Q: The target is a thioesterase domain-containing protein from Bernardetia, possibly one domain of a longer chain. The binder is a 64-residue minibinder.
Target sequence: MNPILAMMKSQEGKKMGAMNPPLSAWLDGRLISASEGELEMEYQVREEMTNPVAILHGGVHAAIMDDLIGMSCFSLALPQVYLSINLTVDFLGQAKVGDKIIAKTILVRKGKTIINFSAEIHHAETGKLISRATSNLVNSGMQSAWAKEEE
Starting binder sequence: MVELTPREKRLLRRMQRKALLIRRFKPEGILEMNRFFLKDEGVTDPEVVESMMKALEKFIEENI

Computed backbone of the complex, before any changes:
Amino acid sequence: MNPILAMMKSQEGKKMGAMNPPLSAWLDGRLISASEGELEMEYQVREEMTNPVAILHGGVHAAIMDDLIGMSCFSLALPQVYLSINLTVDFLGQAKVGDKIIAKTILVRKGKTIINFSAEIHHAETGKLISRATSNLVNSGMQSAWAKEEE
Amino acid sequence: MVELTPREKRLLRRMQRKALLIRRFKPEGILEMNRFFLKDEGVTDPEVVESMMKALEKFIEENI
Repeated sequence: MNPILAMMKSQEGKKMGAMNPPLSAWLDGRLISASEGELEMEYQVREEMTNPVAILHGGVHAAIMDDLIGMSCFSLALPQVYLSINLTVDFLGQAKVGDKIIAKTILVRKGKTIINFSAEIHHAETGKLISRATSNLVNSGMQSAWAKEEE
Repeated sequence: MVELTPREKRLLRRMQRKALLIRRFKPEGILEMNRFFLKDEGVTDPEVVESMMKALEKFIEENI
């Protein structure tokens, strides 16, 4: 088990905001489960996340899934940095202030140049699918923090 | 404070480099990820771990 995944598994059940960069901290998800490239995170819909009729903003659906896909890639502890080149989102259902939602990622294909993820958001109480996304991340060639180094 | 071996000093420099590469995480996150890095590298002596983590914390405060 790589040390990033080990750290993530140590945080299961906890909100991640105290450790995470500003956008992830603002979303304030609770990590439900972590495996290599596949994360499950619970969020609560807050007033500032909604449109004028108090329905979860499409941009926030996208932010949740993009952020979780990035974290899922990070969980692989790859020697190079991968960067998102697209995010395609289907908005399929609604969530309102106070609702709990569960986002999860699926590592669809881990290629040498391209890694493909999908993500889904479900309403926690009903299990209803409320959005889904697909994304490709491309190998940038930049060395990551987790590359093995010779001393 | 215990004196670090040459290998432990090299590991500390690697931890400092990792901290710079992940500097957008909050200090607690940077520290926790590097704590797991130390475990993965086999550094288990509590006095050594504490000394290295304190040095990293100071590095974060001064450079990040």
How does the starting design sit?

A: Binding effects here are predictions, made by scoring interfaces that were themselves modelled, so nothing is measured. In the model, the binder's helix 1 runs beside the target's 143–151 loop. R14 forms salt bridges with the target's E149 and E151, R17 forms one with E149, and L21 packs against A145. K18's side chain H-bonds to the backbone of A145 and also packs on W146. In the binder's loop, R24 and F25 meet the target's P21, and K26 reaches G17, A18 and M19. Helix 2 covers a greasy patch: M33 touches the target's I4, M7, F74 and W146, while F36 lies over P3, A6, M7 and S10. Helix 3 makes no steady contact.

Q: Round one combines R17K, K26F, E28H and F36L. R17 holds a salt bridge with the target's E149, and E28 packs on M19. K26's side chain H-bonds to G17's backbone, its own backbone H-bonds to M19's, and it packs on A18 and M19. F36 covers P3, A6, M7 and S10. What happens?

A: The modelled interaction gets much weaker, and the starting design stays the best so far. The model can't place this variant reliably, so its new contacts can't be read. One likely factor is K26F, since phenylalanine can't replace the lysine side chain's H-bond, but four mutations came together and none can be singled out.

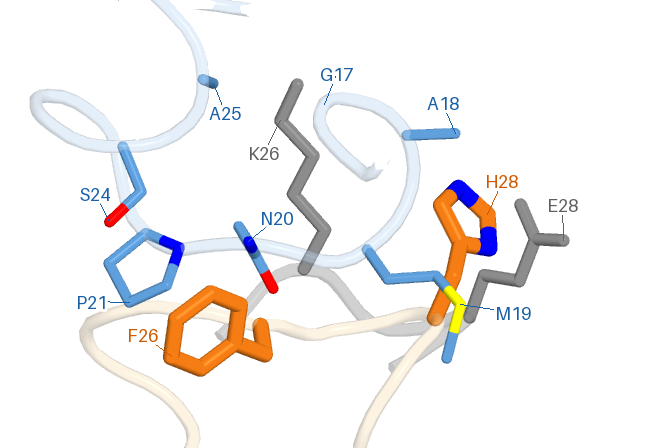
K26F and E28H, with the variant laid onto the earlier design's pose: old side chains gray, new ones orange, and the target's G17, A18, M19, N20, P21, S24 and A25 blue. These views use one predicted model apiece and draw its polar contacts as dashes; only those that persist from model to model count as bonds in the text.

Q: Next is F37W alone, on the starting design. F37 is in helix 2 and only grazes the target's P3. Does a larger aromatic ring matter there?

A: Predicted binding is stronger, and W37 is carried forward. The tryptophan now packs properly on P3, and the binder's I22 gains contact with the target's W146. The larger aromatic surface probably fills space that phenylalanine left underused.

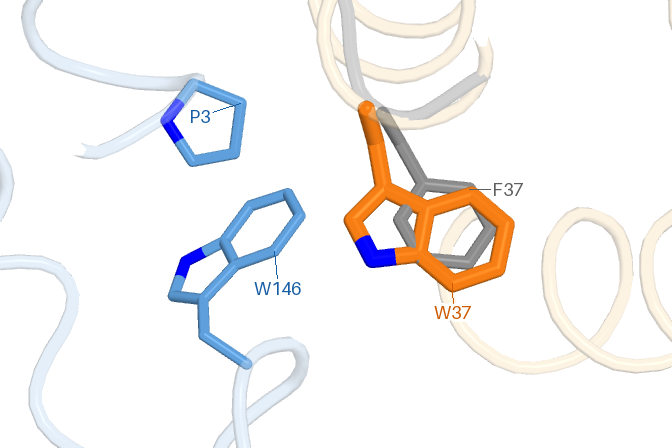
F37W in helix 2, with the target's P3 and W146.

Q: With W37 in place, the next round tries D40A. D40 is further along helix 2 and packs on the target's P3. Is its charge needed?

A: The mutation is predicted to diminish binding, so D40 stays. A40 still packs on P3, so the listed contacts don't explain the loss. A preference for a polar side chain here is one possibility.

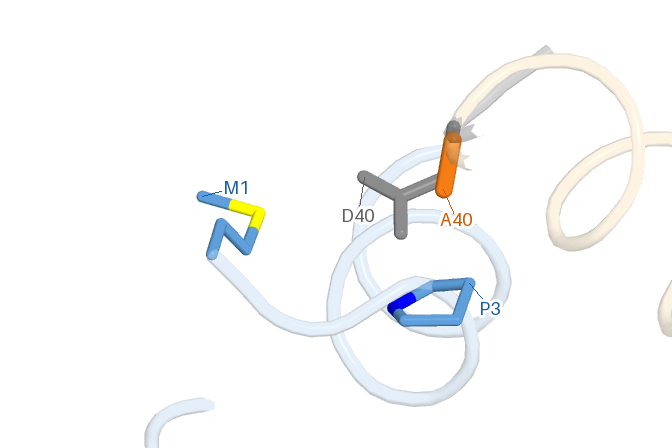
D40A in helix 2, with the target's M1 and P3.

Q: Now four together: K18F, L21D, R24K and F36Y. K18 H-bonds to A145's backbone and packs on A145 and W146, L21 packs on A145, R24 packs on P21, and F36 covers P3, A6, M7 and S10. How does that set fare?

A: Predicted binding is far weaker, and the best design so far is unchanged. F18 does pack on the target's I4, F74, A145 and W146, and Y36 gains an H-bond to S10. But D21 and K24 make only glancing contacts, and R14's salt bridge with E149 disappears. K18F removes a positive charge and L21D adds a negative one near an acidic stretch of target, which probably hurts, though the round can't separate the four.

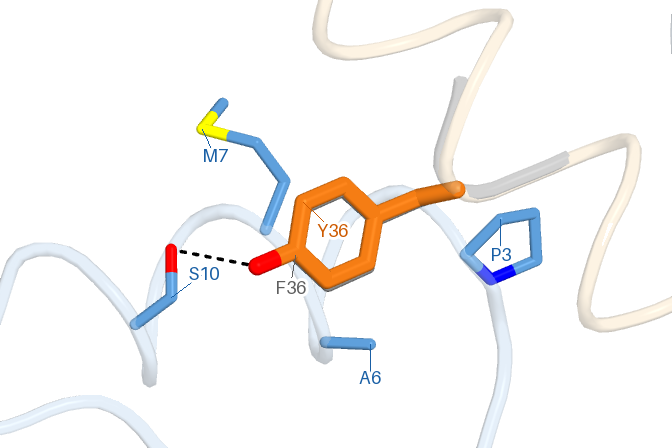
F36Y in helix 2, with the target's P3, A6, M7 and S10.

Q: Another four: R14N, K18Y, R24Y and F36H. R14 packs on and salt-bridges E149. K18, R24 and F36 have the contacts just described. Can polar and aromatic groups stand in?

A: The modelled interaction gets much weaker, with no reliable placement for the new side chains. The previous best stands. R14N and K18Y remove two positive charges facing the target's acidic end, a plausible cause, but not an isolated one.

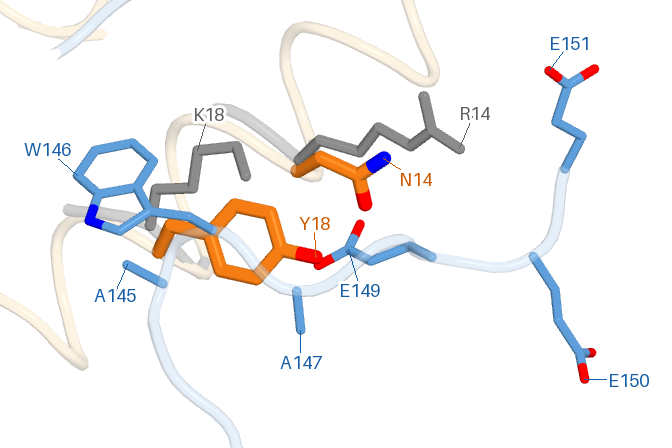
K18Y and R14N, with the variant laid onto the earlier design's pose, beside the target's A145, W146, A147, E149, E150 and E151.

Q: A single mutation follows, E32H. E32 is in helix 2 and packs on the target's M7 and M19. Would histidine do the same job?

A: It is predicted to diminish binding greatly, so E32 is kept. H32 packs on the same two methionines, so the contacts don't account for the drop. Because this mutation was alone, the loss does belong to position 32.

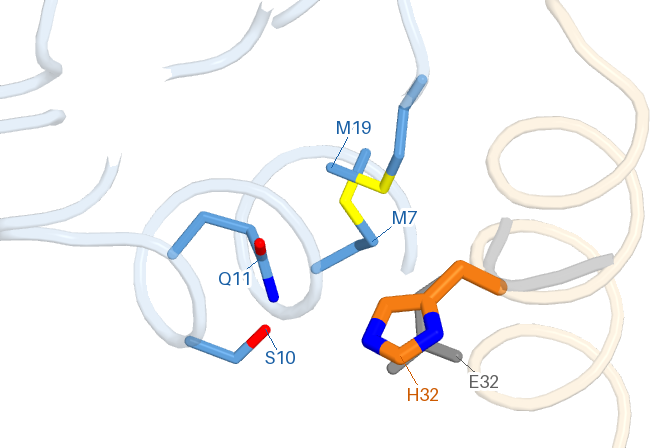
E32H in helix 2, with the target's M7, S10, Q11 and M19.

Q: The next round joins R14F, R24D, E28S and D40N. The originals are R14 at E149, R24 on P21, E28 on M19 and D40 on P3. What does the model make of them?

A: Predicted binding falls a long way, and none of the four is kept. The variant has no dependable pose. Swapping R14 for phenylalanine gives up a charge that pairs with E149, which likely contributes, but the other three may matter too.

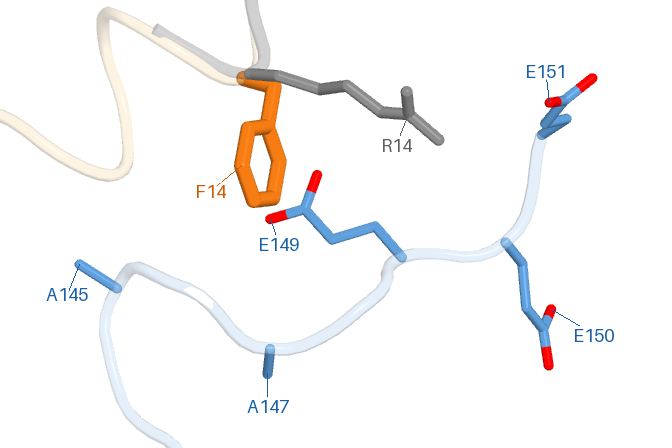
R14F, with the variant laid onto the earlier design's pose, beside the target's A145, A147, E149, E150 and E151.

Q: I22Q is tested by itself. I22 is in helix 1 and packs on the target's F74 and W146. Can a polar side chain sit there?

A: The modelled interaction becomes far weaker, and I22 remains. Q22 packs on A145 instead of the two aromatic residues, and the binder's M33 loses its contact with M7. A polar amide is probably a poor match for this greasy, aromatic spot.

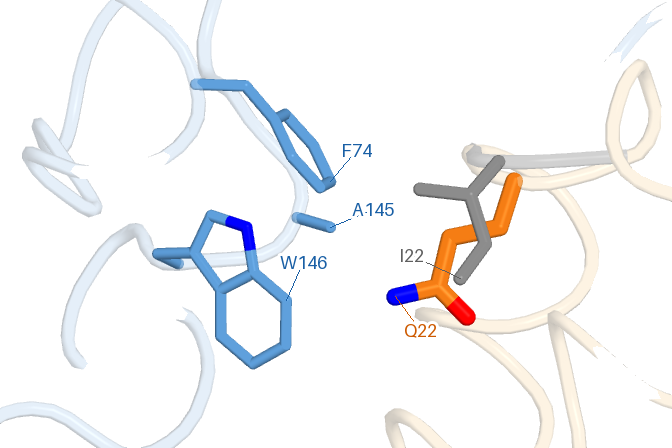
I22Q in helix 1, with the target's F74, A145 and W146.

Q: Here R14K, K18Y, K26F and F36W arrive together. R14 pairs with E149, K18 H-bonds to A145's backbone, K26 holds G17 and M19, and F36 covers P3, A6, M7 and S10. R14K at least keeps its charge. Is that enough?

A: No: predicted binding is much weaker, and the best design so far doesn't change. Again the pose is too uncertain to read. K18Y and K26F both remove lysines whose side chains H-bond to the target's backbone, a reasonable suspicion but not proof.

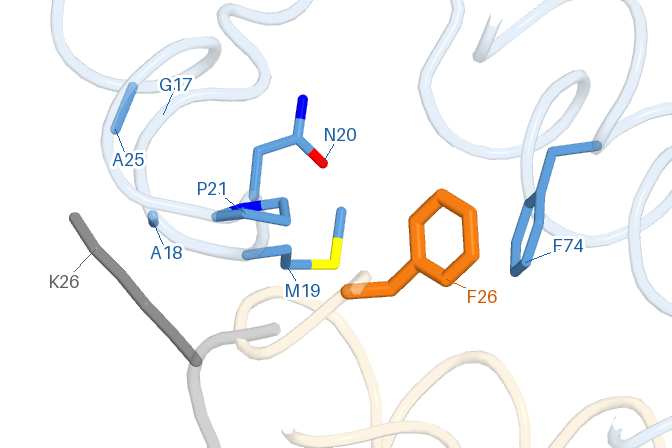
K26F, with the variant laid onto the earlier design's pose, beside the target's G17, A18, M19, N20, P21, A25 and F74.

Q: Position 40 returns with D40S alone. D40 packs on the target's P3. Does a small polar residue behave like alanine?

A: Predicted binding is about level, so D40 stays. S40 keeps the P3 contact, although E28 loses its packing on M19. Serine holding level where alanine fell fits a mild preference for polarity, not a strict need for negative charge.

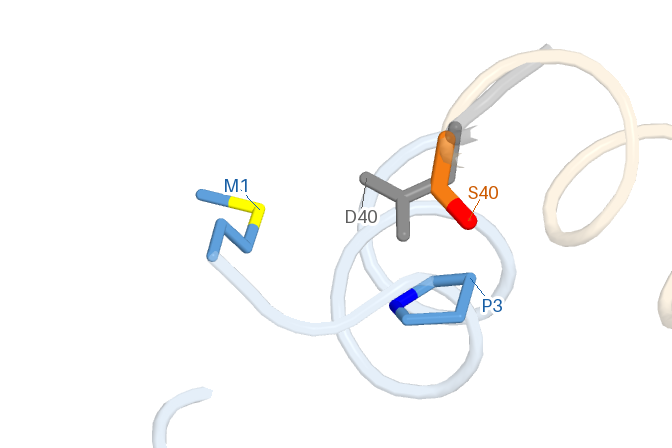
D40S in helix 2, with the target's M1 and P3.

Q: R24G comes next, also alone. R24 is in the loop and packs on the target's P21. Glycine has no side chain to offer. What is the effect?

A: The mutation is predicted to boost binding, and G24 joins W37 in the best design so far. G24 merely brushes P21 and P22, so the gain doesn't come from added contact. The arginine's packing on P21 was apparently worth little.

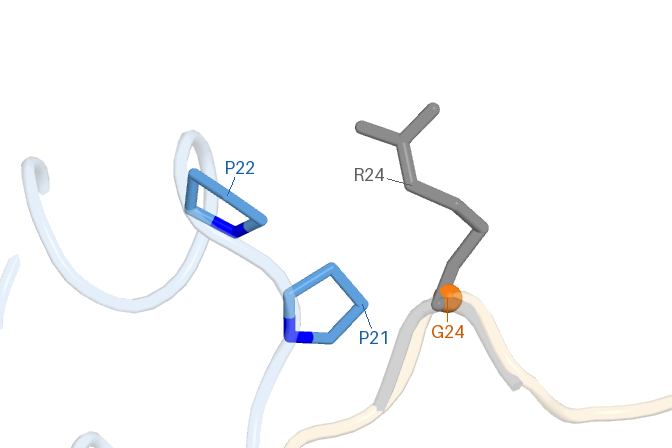
R24G in the loop, with the target's P21 and P22.

Q: On that design, the round is E8N, L21K, I22L and W37F. E8 has no steady target contact, L21 packs on A145, I22 on F74 and W146, and W37 on P3 and W146. Are these gentler swaps tolerated?

A: Predicted binding is weaker, and all four are dropped. K21 still packs on A145, while L22 touches F74 and A145 but not W146. F37 only skims P3 and W146. Lost aromatic surface at 37 probably contributes, in line with the earlier gain from tryptophan.

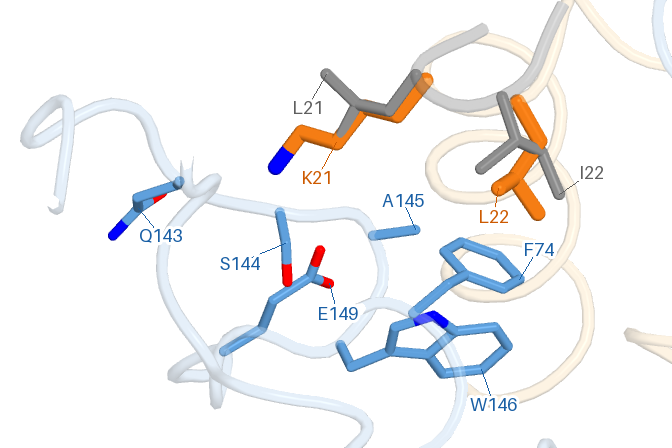
I22L and L21K in helix 1, with the target's F74, Q143, S144, A145, W146 and E149.

Q: Then L21F, E28D, G29N and F36Y. L21 packs on A145, E28 on M19, G29 only grazes M19, and F36 covers P3, A6, M7 and S10. Do these fit?

A: The modelled interaction weakens sharply, so the best design so far is kept. No trustworthy contacts are available for the new residues, and nothing here shows which of the four is to blame.

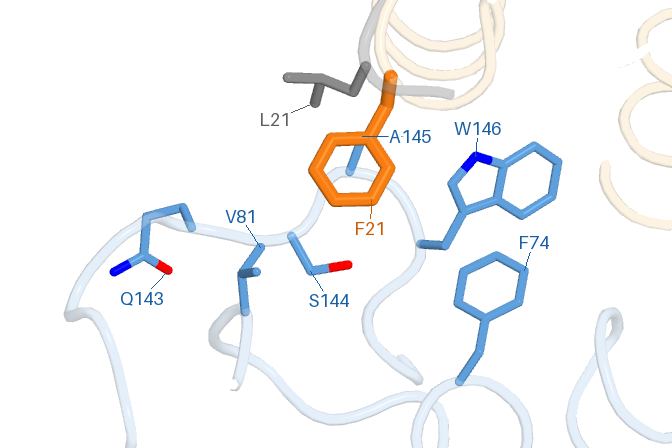
L21F in helix 1, with the target's F74, V81, Q143, S144, A145 and W146.

Q: Another set is R14L, F25R, K26Q and E32K. R14 pairs with E149, F25 packs on P21 and F74, K26 H-bonds to G17 and M19, and E32 packs on M7 and M19. Does the interface survive?

A: Predicted binding is far weaker, and nothing is carried forward. The pose is unreliable. R14L gives up a charge facing E149 while F25R puts one beside greasy residues, so a mismatch is likely, though its source isn't isolated.

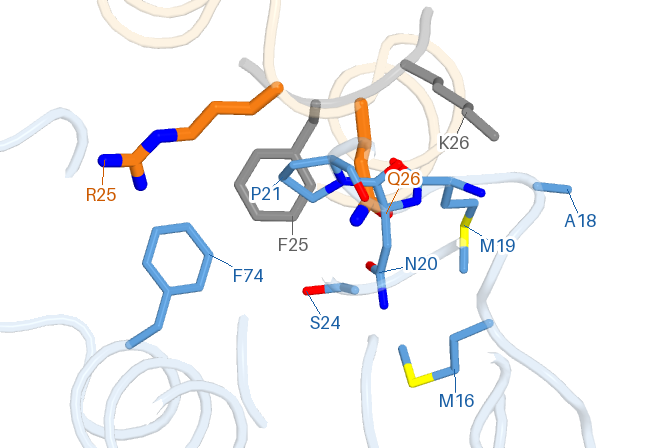
F25R and K26Q, with the variant laid onto the earlier design's pose, beside the target's M16, A18, M19, N20, P21, S24 and F74.

Q: Back to the loop with G24M alone. G24 barely meets P21 and P22. Would refilling the space help?

A: There is essentially no change in predicted binding, so G24 stays. M24 packs on P21, and F25 gains contact with N20. Extra contact at this edge seems to add little.

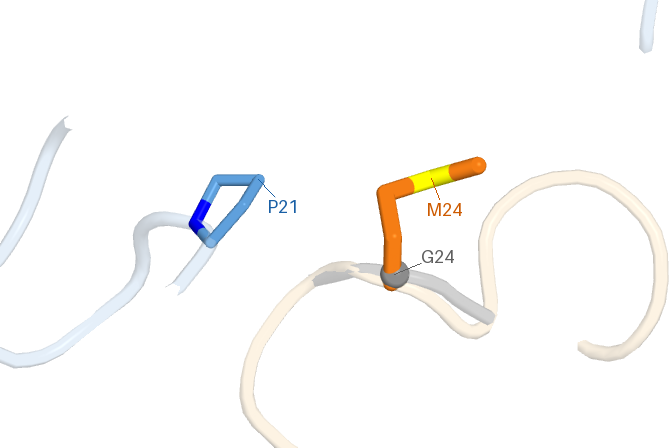
G24M in the loop, with the target's P21.

Q: Now E28K, N34F, M53L and F59W. E28 packs on the target's M19. N34, in helix 2, and M53 and F59, both in helix 3, have no steady target contact. What does this combination do?

A: Predicted binding is stronger, and all four are carried forward. K28 still packs on M19, and F34 newly packs on W146. K18 gains an H-bond to A147's backbone but loses its packing on W146. L53 and W59 still don't touch the target. F34's new aromatic contact is a plausible contributor, but the credit can't be divided.

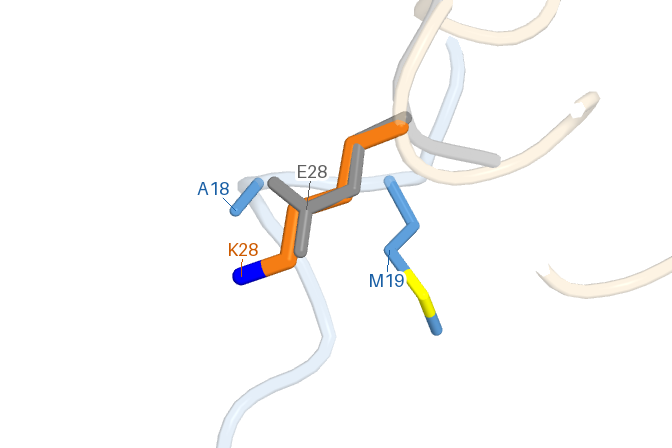
E28K in helix 2, with the target's A18 and M19.

Q: Finally, K26I is tried alone on this design. K26's side chain H-bonds to G17's backbone, its backbone H-bonds to M19's, and it packs on A18 and M19. Is the packing enough?

A: It isn't: predicted binding drops steeply, and K26 is retained. I26 still packs on A18 and M19, but both H-bonds are gone. K28 also loses M19, and E32 loses M7. Isoleucine's side chain can't H-bond, which probably explains much of the loss.

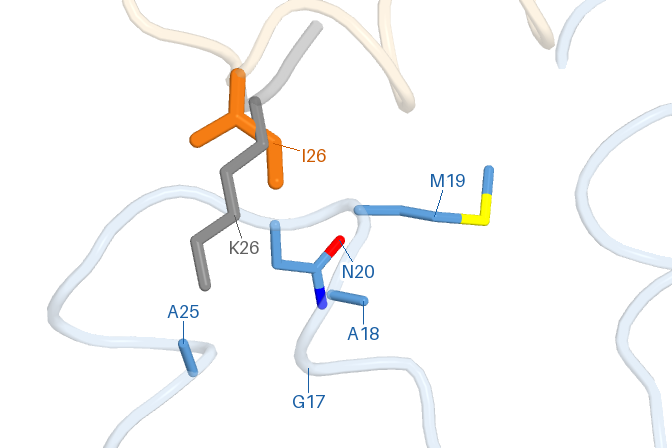
K26I in the loop, with the target's G17, A18, M19, N20 and A25.

Q: Which design is the overall best?

A: It is the one carrying F37W, R24G, E28K, N34F, M53L and F59W, with a much stronger predicted interaction than the starting design.
Final binder sequence: MVELTPREKRLLRRMQRKALLIRGFKPKGILEMFRFWLKDEGVTDPEVVESMLKALEKWIEENI

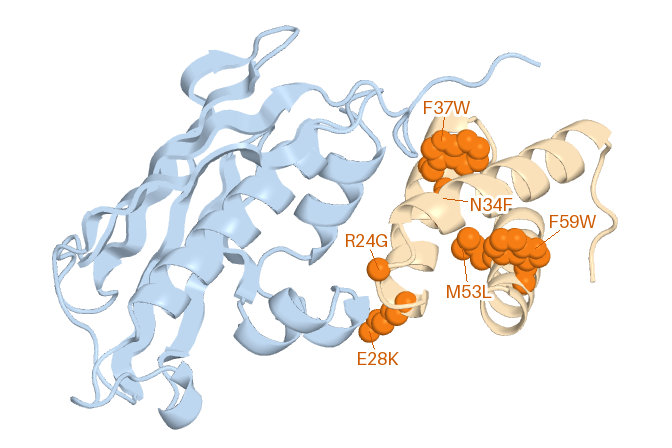
The whole final complex, with the target pale blue, the binder pale orange, and the side chains that differ from the start as orange spheres.

Q: What does this target want from a binder?

A: The predictions favor positive charge on helix 1 facing the target's acidic end: R10 to E151, and R14 and R17 to E149. K18 adds H-bonds to the backbone of A145 and A147. Every round that changed R14, R17 or K18 did worse, but always in combination, so their individual weight is unknown.

The clearest single-mutation lessons are to keep K26, which pairs H-bonds with packing near G17 and M19, to keep I22 greasy against F74 and W146, and to keep E32, for reasons the contacts don't reveal. Tryptophan at 37 is favored over phenylalanine. F36 covers P3, A6, M7 and S10; each replacement appeared in a losing set, so keeping it is prudent, not proven. F34 on W146 and K28 on M19 look promising, with the same caution.

At the edges, position 40 tolerates aspartate or serine better than alanine, and position 24 does well without arginine. What to avoid is a polar side chain in the F74 and W146 pocket, or a purely greasy one in place of K26. Similar contacts alone don't guarantee a good prediction, as E32H shows.